Researcher: The surface this nanobody covers is a stretch of beta strands and a nearby loop on a ribosomal subunit interface protein from Planctomycetota.

The target sequence is: MELHIQTRRVNLDEATRELVERRFMFALDQFDGFVMNVDVILEDVNGPRGGVDKHCRVLASLRGGKYVKIEDQDADLISVVNRAADRLSQVVARELDRKRDKKGAHSSGSFAEEQQPE

The starting nanobody is: QVQLQESGGGLVQAGGSLRLSCAASERISSDYAVGWFRQGPGKEREFAAAIVWSDGKTYYADSVKGRFTISRDNDKNTVYLQMNSLKPDDTAVYYCAALDPPSPPFLGVSELYDYWGQGTQVTVSS

In silico complex, binder last:
Amino acid sequence: MELHIQTRRVNLDEATRELVERRFMFALDQFDGFVMNVDVILEDVNGPRGGVDKHCRVLASLRGGKYVKIEDQDADLISVVNRAADRLSQVVARELDRKRDKKGAHSSGSFAEEQQPE
Amino acid sequence: QVQLQESGGGLVQAGGSLRLSCAASERISSDYAVGWFRQGPGKEREFAAAIVWSDGKTYYADSVKGRFTISRDNDKNTVYLQMNSLKPDDTAVYYCAALDPPSPPFLGVSELYDYWGQGTQVTVSS
Repeated sequence: MELHIQTRRVNLDEATRELVERRFMFALDQFDGFVMNVDVILEDVNGPRGGVDKHCRVLASLRGGKYVKIEDQDADLISVVNRAADRLSQVVARELDRKRDKKGAHSSGSFAEEQQPE
Repeated sequence: QVQLQESGGGLVQAGGSLRLSCAASERISSDYAVGWFRQGPGKEREFAAAIVWSDGKTYYADSVKGRFTISRDNDKNTVYLQMNSLKPDDTAVYYCAALDPPSPPFLGVSELYDYWGQGTQVTVSS
């Protein structure tokens, strides 16, 4: 799995960058090479005004050609990262289970759909 | 809201050339990618070419490499696709799209692009 973290108007110190990397690695470790590329984009949309909006976009490619896109925002950077990682893990788990059913219906799109939590 | 508008499509003989333009209504961001996708009759939409705005790096599908050239005009928020040595198999609706921010491993994935033009028809006669 190749994991890349981009930042826009967010300055991550080394400890925070490592935390973010570990969080996504932990979220995806159980999927045994099913996830190929992950690009995490972190942005502070309010910038100099004292950001209450941290945006996190995650793009992931799955073996078999499907893709995942998660977008989330929060006032707190660590909170948005944790929630995005959880959401990503849930989508990937569902796609892996669907693929293991062998004769399951293939969606016409390349995106795996996120289901709303209850 | 950013709007993309393609132009320059038309009918051309095999072996001919055509130049497509993709104009953005405003600058999308400090860095983004513009991609060209095409959909031929009875075919899936496929990647043709992309350019990352900030560094000018270009990416091409194997089917068009050496024949198509993507470029940008820094002053006009416009991307061009120069198509040379056109073949009947190049007949398609050509769409421009933008991905903000760019993600190089994903530039060929149409479903990830945020902004889309309406498309322009290119028809190559034999």

How do they meet?

Modeller: Mostly through the binder's CDR3, with a contact from CDR1. Numbering runs sequentially along each chain, not by an antibody scheme. All structures and effects on binding are computed predictions, presumably reasonable but not measured.

Researcher: Binder Glu111 hydrogen-bonds to target Ser110 and rests against it and target Phe111. What does Glu111Pro do?

Modeller: The modelled interface improves, and this variant becomes the running best. Proline keeps only the contact with target Phe111, while binder Phe106 gains one with target Asp39. The hydrogen bond appears dispensable.

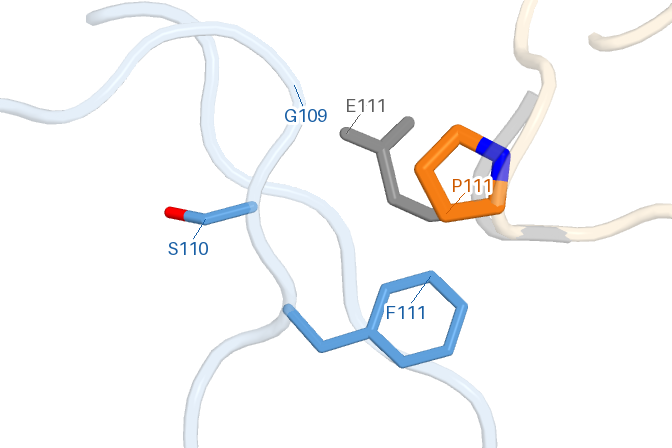
Glu111Pro, with the old side chain gray, the new one orange, and target Gly109, Ser110 and Phe111 blue. Throughout, dashed lines are the polar contacts of just the one model drawn; the text counts only contacts that most of the models share.

Researcher: Binder Pro101 lies against target Arg8 and Ile41. How does Pro101Val fare?

Modeller: It is predicted to bind far more weakly. Valine trades that packing for a backbone hydrogen bond with Arg8, and its binder neighbours lose backbone bonds to target Arg57 and Gln6. The proline ring probably holds this stretch in shape.

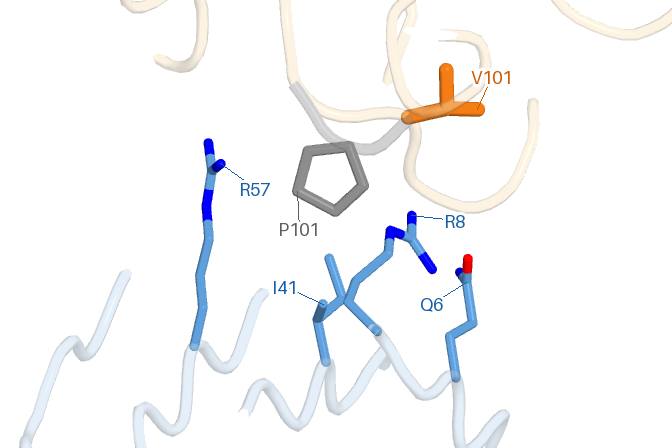
Pro101Val beside target Gln6, Arg8, Ile41 and Arg57.

Researcher: And Pro102Ala, where the proline has a backbone hydrogen bond with target Gln6?

Modeller: Predicted affinity decreases. Alanine keeps that bond, while binder Asp31 switches from a backbone bond to a salt bridge with target Arg8. The cost may be a more flexible loop.

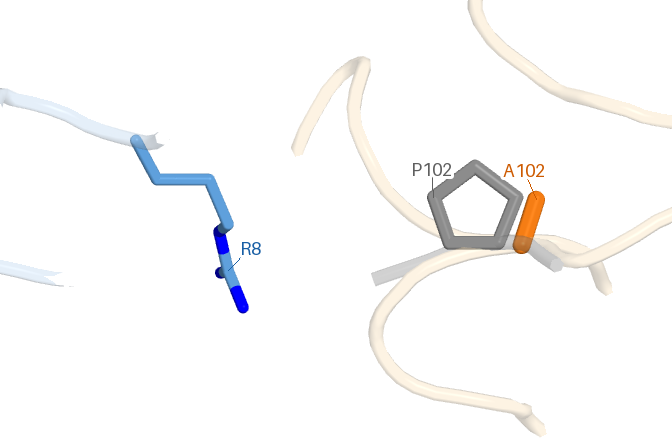
Pro102Ala with target Arg8.

Researcher: Binder Val109 touches target Tyr67. What happens with Val109Ala?

Modeller: This is expected to be a stronger binder, so the mutation joins Glu111Pro in the running best. Alanine still touches Tyr67. Binder Leu112 now reaches that ring too, and exchanges packing against target Lys69 for a backbone hydrogen bond with it. A smaller side chain may let the loop settle closer.

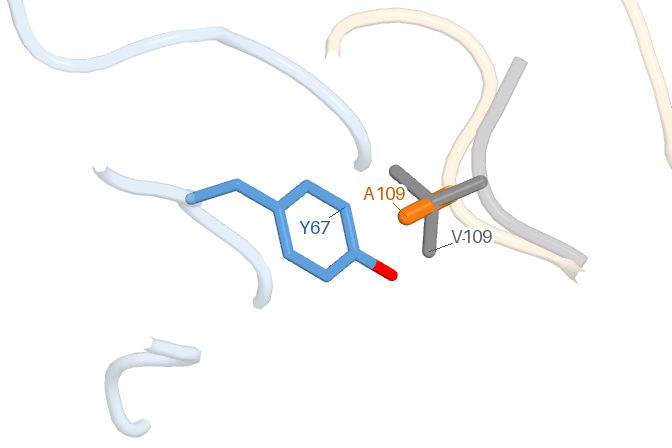
Val109Ala next to target Tyr67.

Researcher: What about Ser103Asp? The serine hydrogen-bonds to target Asp39.

Modeller: The modelled interface deteriorates sharply. Aspartate sits against target Asp39 and Leu59 without that bond, and binder Pro102 loses its bond to target Gln6. Two negative charges now lie close together and probably repel.

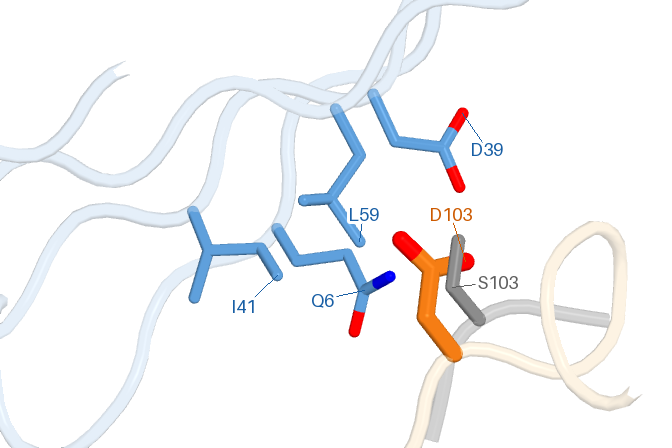
Ser103Asp among target Gln6, Asp39, Ile41 and Leu59.

Researcher: In the running best, binder Pro111 contacts target Tyr67 and Phe111. What does Pro111His give?

Modeller: A variant less likely to bind, by the model. Histidine retains only the Phe111 contact, and binder Leu112 loses its backbone bond with target Lys69. The larger ring may fit less comfortably here.

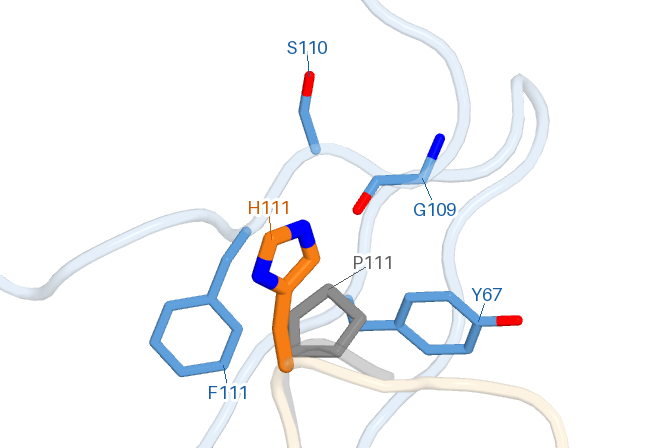
Pro111His with target Tyr67, Gly109, Ser110 and Phe111.

Researcher: Binder Asp100 forms a salt bridge with target Arg8 and a backbone hydrogen bond with target Arg57. How does Asp100Ser compare?

Modeller: Predicted affinity decreases greatly. Serine preserves the backbone bond but has no charge to pair with Arg8. Binder Asp31 forms a salt bridge there in place of its own backbone bond, apparently a poor substitute, and binder Leu112 loses its bond to target Lys69.

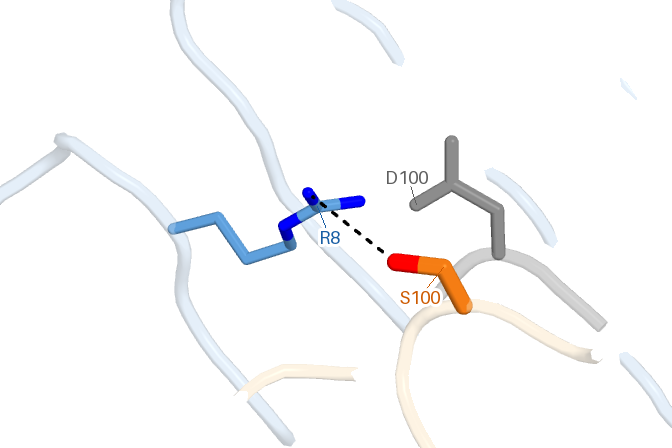
Asp100Ser near target Arg8.

Researcher: Binder Leu112 nestles against target Leu59, Tyr67 and Phe111, besides its backbone bond with Lys69. What follows from Leu112Ile?

Modeller: Predicted affinity is about unchanged, and the running best keeps leucine. Isoleucine holds the bond and leans on Leu59 and Lys69 but leaves both aromatic rings, while binder Pro111 also parts from target Phe111. Either hydrophobic shape seems acceptable.

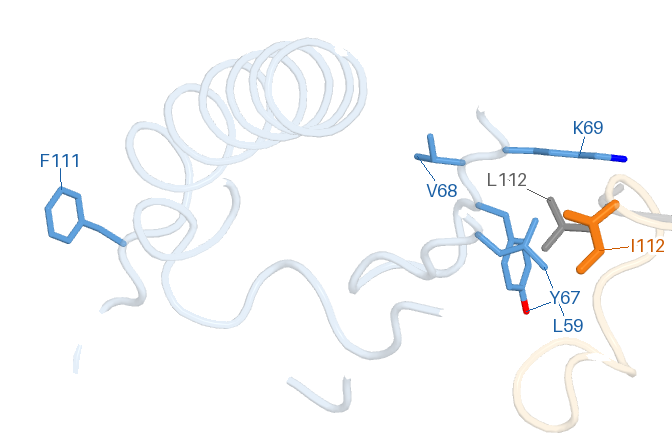
Leu112Ile among target Leu59, Tyr67, Val68, Lys69 and Phe111.

Researcher: Back at binder Asp100, the partner of target Arg8 and Arg57, what does Asp100Phe do?

Modeller: It is expected to make a much weaker binder. Phenylalanine keeps the backbone bond and lies against Arg57, and binder Asp31 again takes up a salt bridge with Arg8. As with serine, the missing negative charge at position 100 is the likely cause, and added packing does not seem to compensate.

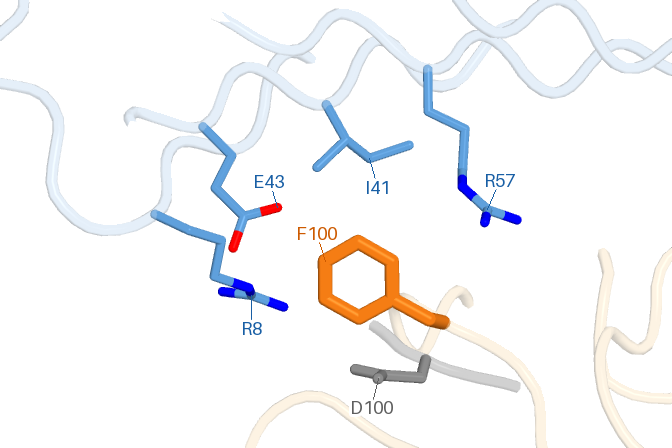
Asp100Phe with target Arg8, Ile41, Glu43 and Arg57.

Researcher: Binder Leu107 has no consistent contact with the target. What about Leu107Gly?

Modeller: By the model, this variant is far less likely to bind. It cannot be placed on the target with confidence, so contacts offer no explanation. Leucine may support the fold of CDR3, which flexible glycine could loosen.

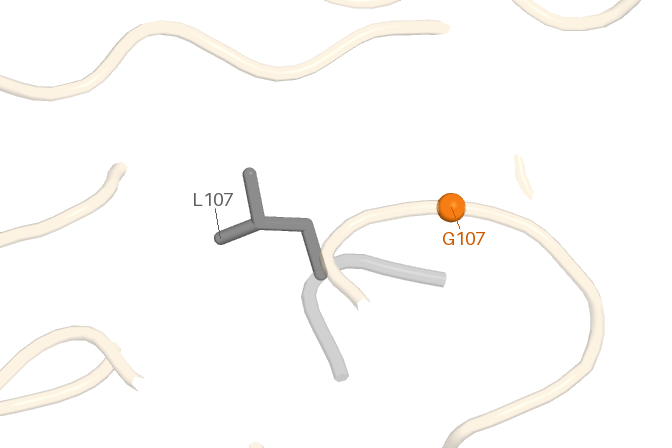
Leu107Gly laid onto the earlier design's pose, with no target residue near enough to draw.

Researcher: How does Pro111Thr do, replacing the proline that meets target Tyr67 and Phe111?

Modeller: It is predicted to bind about as tightly, and proline stays. Threonine only grazes target Lys69, and binder Leu112 loses both its bond to Lys69 and its contact with target Phe111. The contacts do not explain why these losses are tolerated.

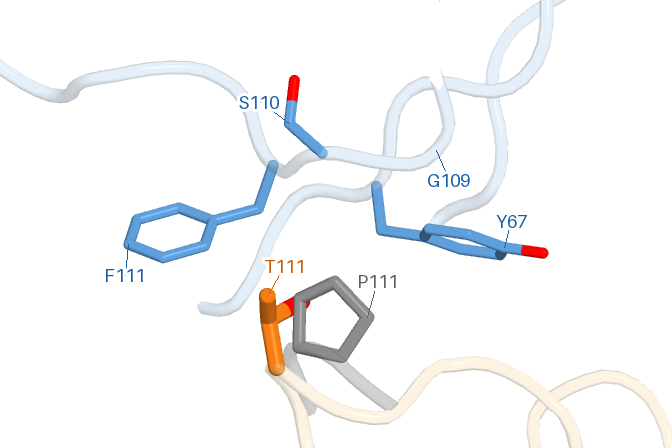
Pro111Thr beside target Tyr67, Gly109, Ser110 and Phe111.

Researcher: And Pro101Glu, at the ring resting on target Arg8 and Ile41?

Modeller: There is a large decrease in predicted affinity. Glutamate makes a salt bridge with Arg8, but the packing goes, as do the backbone bonds from binder Asp31 to target Arg8 and binder Pro102 to target Gln6. Together with valine, this suggests that proline's shape matters more here than a new polar contact.

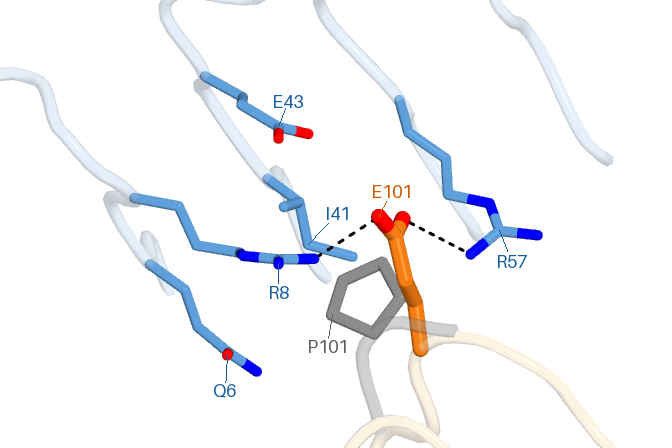
Pro101Glu among target Gln6, Arg8, Ile41, Glu43 and Arg57.

Researcher: Binder Leu99 just brushes target Arg57. What does Leu99Thr change?

Modeller: The modelled interface deteriorates badly. Threonine makes no lasting target contact, binder Asp31 loses its backbone bond to target Arg8, and binder Leu112 loses its bond to target Lys69 and its contact with Phe111. Such scattered losses suggest that leucine braces the loop from within.

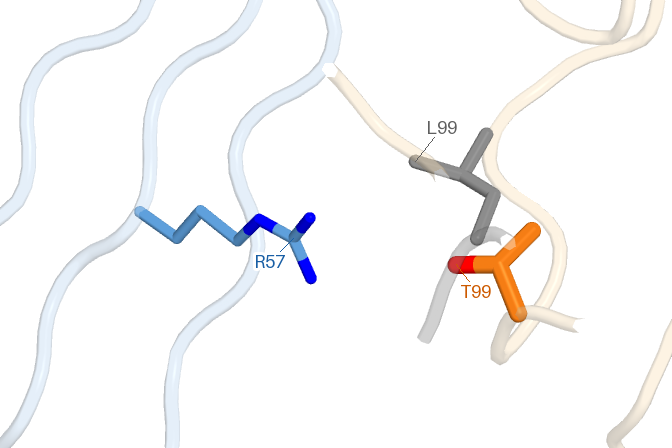
Leu99Thr with target Arg57.

Researcher: What about Pro111Ile, where the proline touches target Tyr67 and Phe111?

Modeller: That variant is predicted to bind more weakly. Isoleucine keeps only Tyr67, binder Leu112 gains packing against target Lys69, and binder Asp31 loses its backbone bond to target Arg8. Size may be the issue, since glutamate, histidine and isoleucine are all bulkier than proline or threonine.

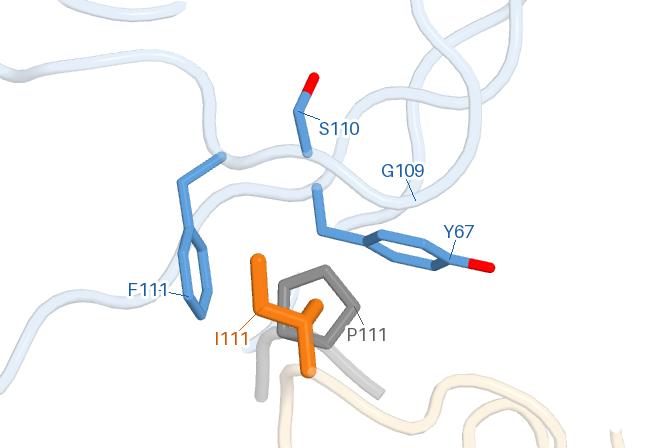
Pro111Ile near target Tyr67, Gly109, Ser110 and Phe111.

Researcher: With Val109Ala now present, how does Pro102Ala fare? The proline still has its backbone bond with target Gln6.

Modeller: Again a weaker binder is expected. That bond survives, binder Asp31 makes the same switch at target Arg8, and binder Leu112 loses its bond to target Lys69. The repeat is consistent with proline stiffening the loop.

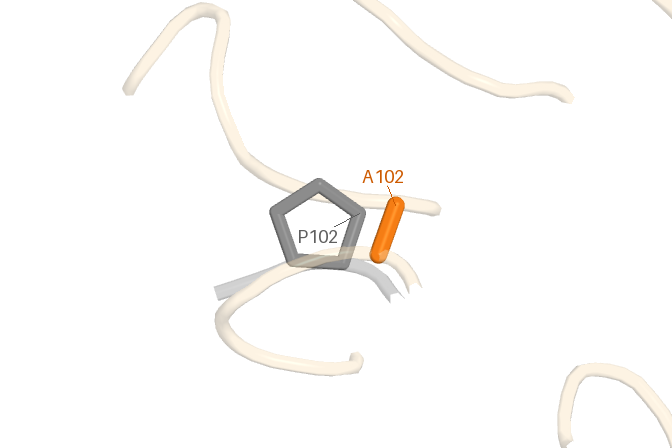
Pro102Ala, with no target residue close enough to show.

Researcher: And Ser103Thr, at the serine that hydrogen-bonds to target Asp39?

Modeller: Predicted affinity decreases steeply. Despite its hydroxyl, threonine presses against target Asp39 and Leu59 without forming the bond. Binder Leu112 leaves target Tyr67 and swaps its bond to Lys69 for packing. The extra methyl probably keeps the hydroxyl from lining up.

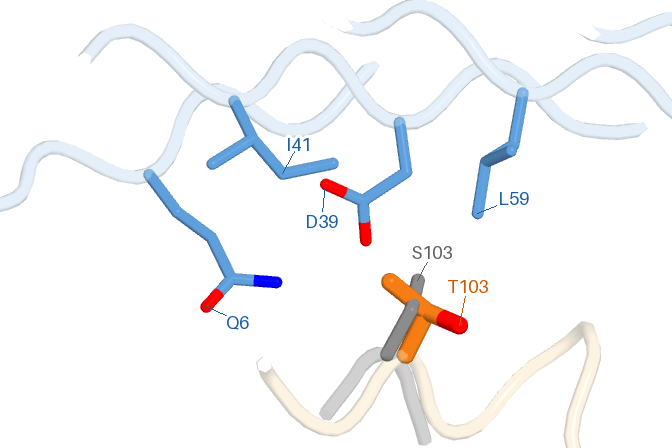
Ser103Thr beside target Gln6, Asp39, Ile41 and Leu59.

Researcher: Which design is best overall?

Modeller: The one carrying Glu111Pro and Val109Ala. It is predicted to bind far more tightly than the start, and its interface is modelled with confidence.

Its sequence is: QVQLQESGGGLVQAGGSLRLSCAASERISSDYAVGWFRQGPGKEREFAAAIVWSDGKTYYADSVKGRFTISRDNDKNTVYLQMNSLKPDDTAVYYCAALDPPSPPFLGASPLYDYWGQGTQVTVSS

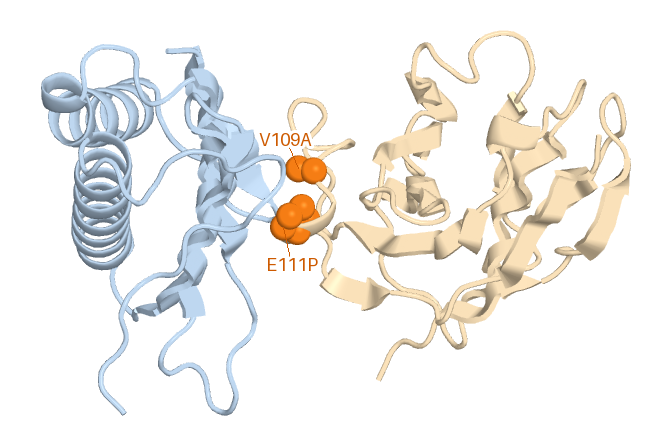
The whole final complex, with the target pale blue, the binder pale orange, and the Val109Ala and Glu111Pro side chains as orange spheres.

Researcher: So what does this target want from a binder?

Modeller: The predictions favor a firmly shaped CDR3 with precise polar contacts: binder Asp100 paired with target Arg8, a small unbranched Ser103 bonded to target Asp39, and prolines at 101 and 102. Near target Tyr67 they favor compact binder residues, alanine at 109 and proline or threonine at 111, with leucine or isoleucine at 112 over target Leu59.

Binder Phe106 covers a broad patch including target Asn37, Leu59 and Tyr67, and binder Asp114 pairs with target Arg57 and Lys69, though no variant tests either.

The predictions argue against removing the charge at binder position 100, placing an acid or a branched side chain at 103, replacing Pro101 or Pro102, or adding bulk at 111. They also favor keeping binder Leu99 and Leu107, which hardly meet the target but probably support the loop that does.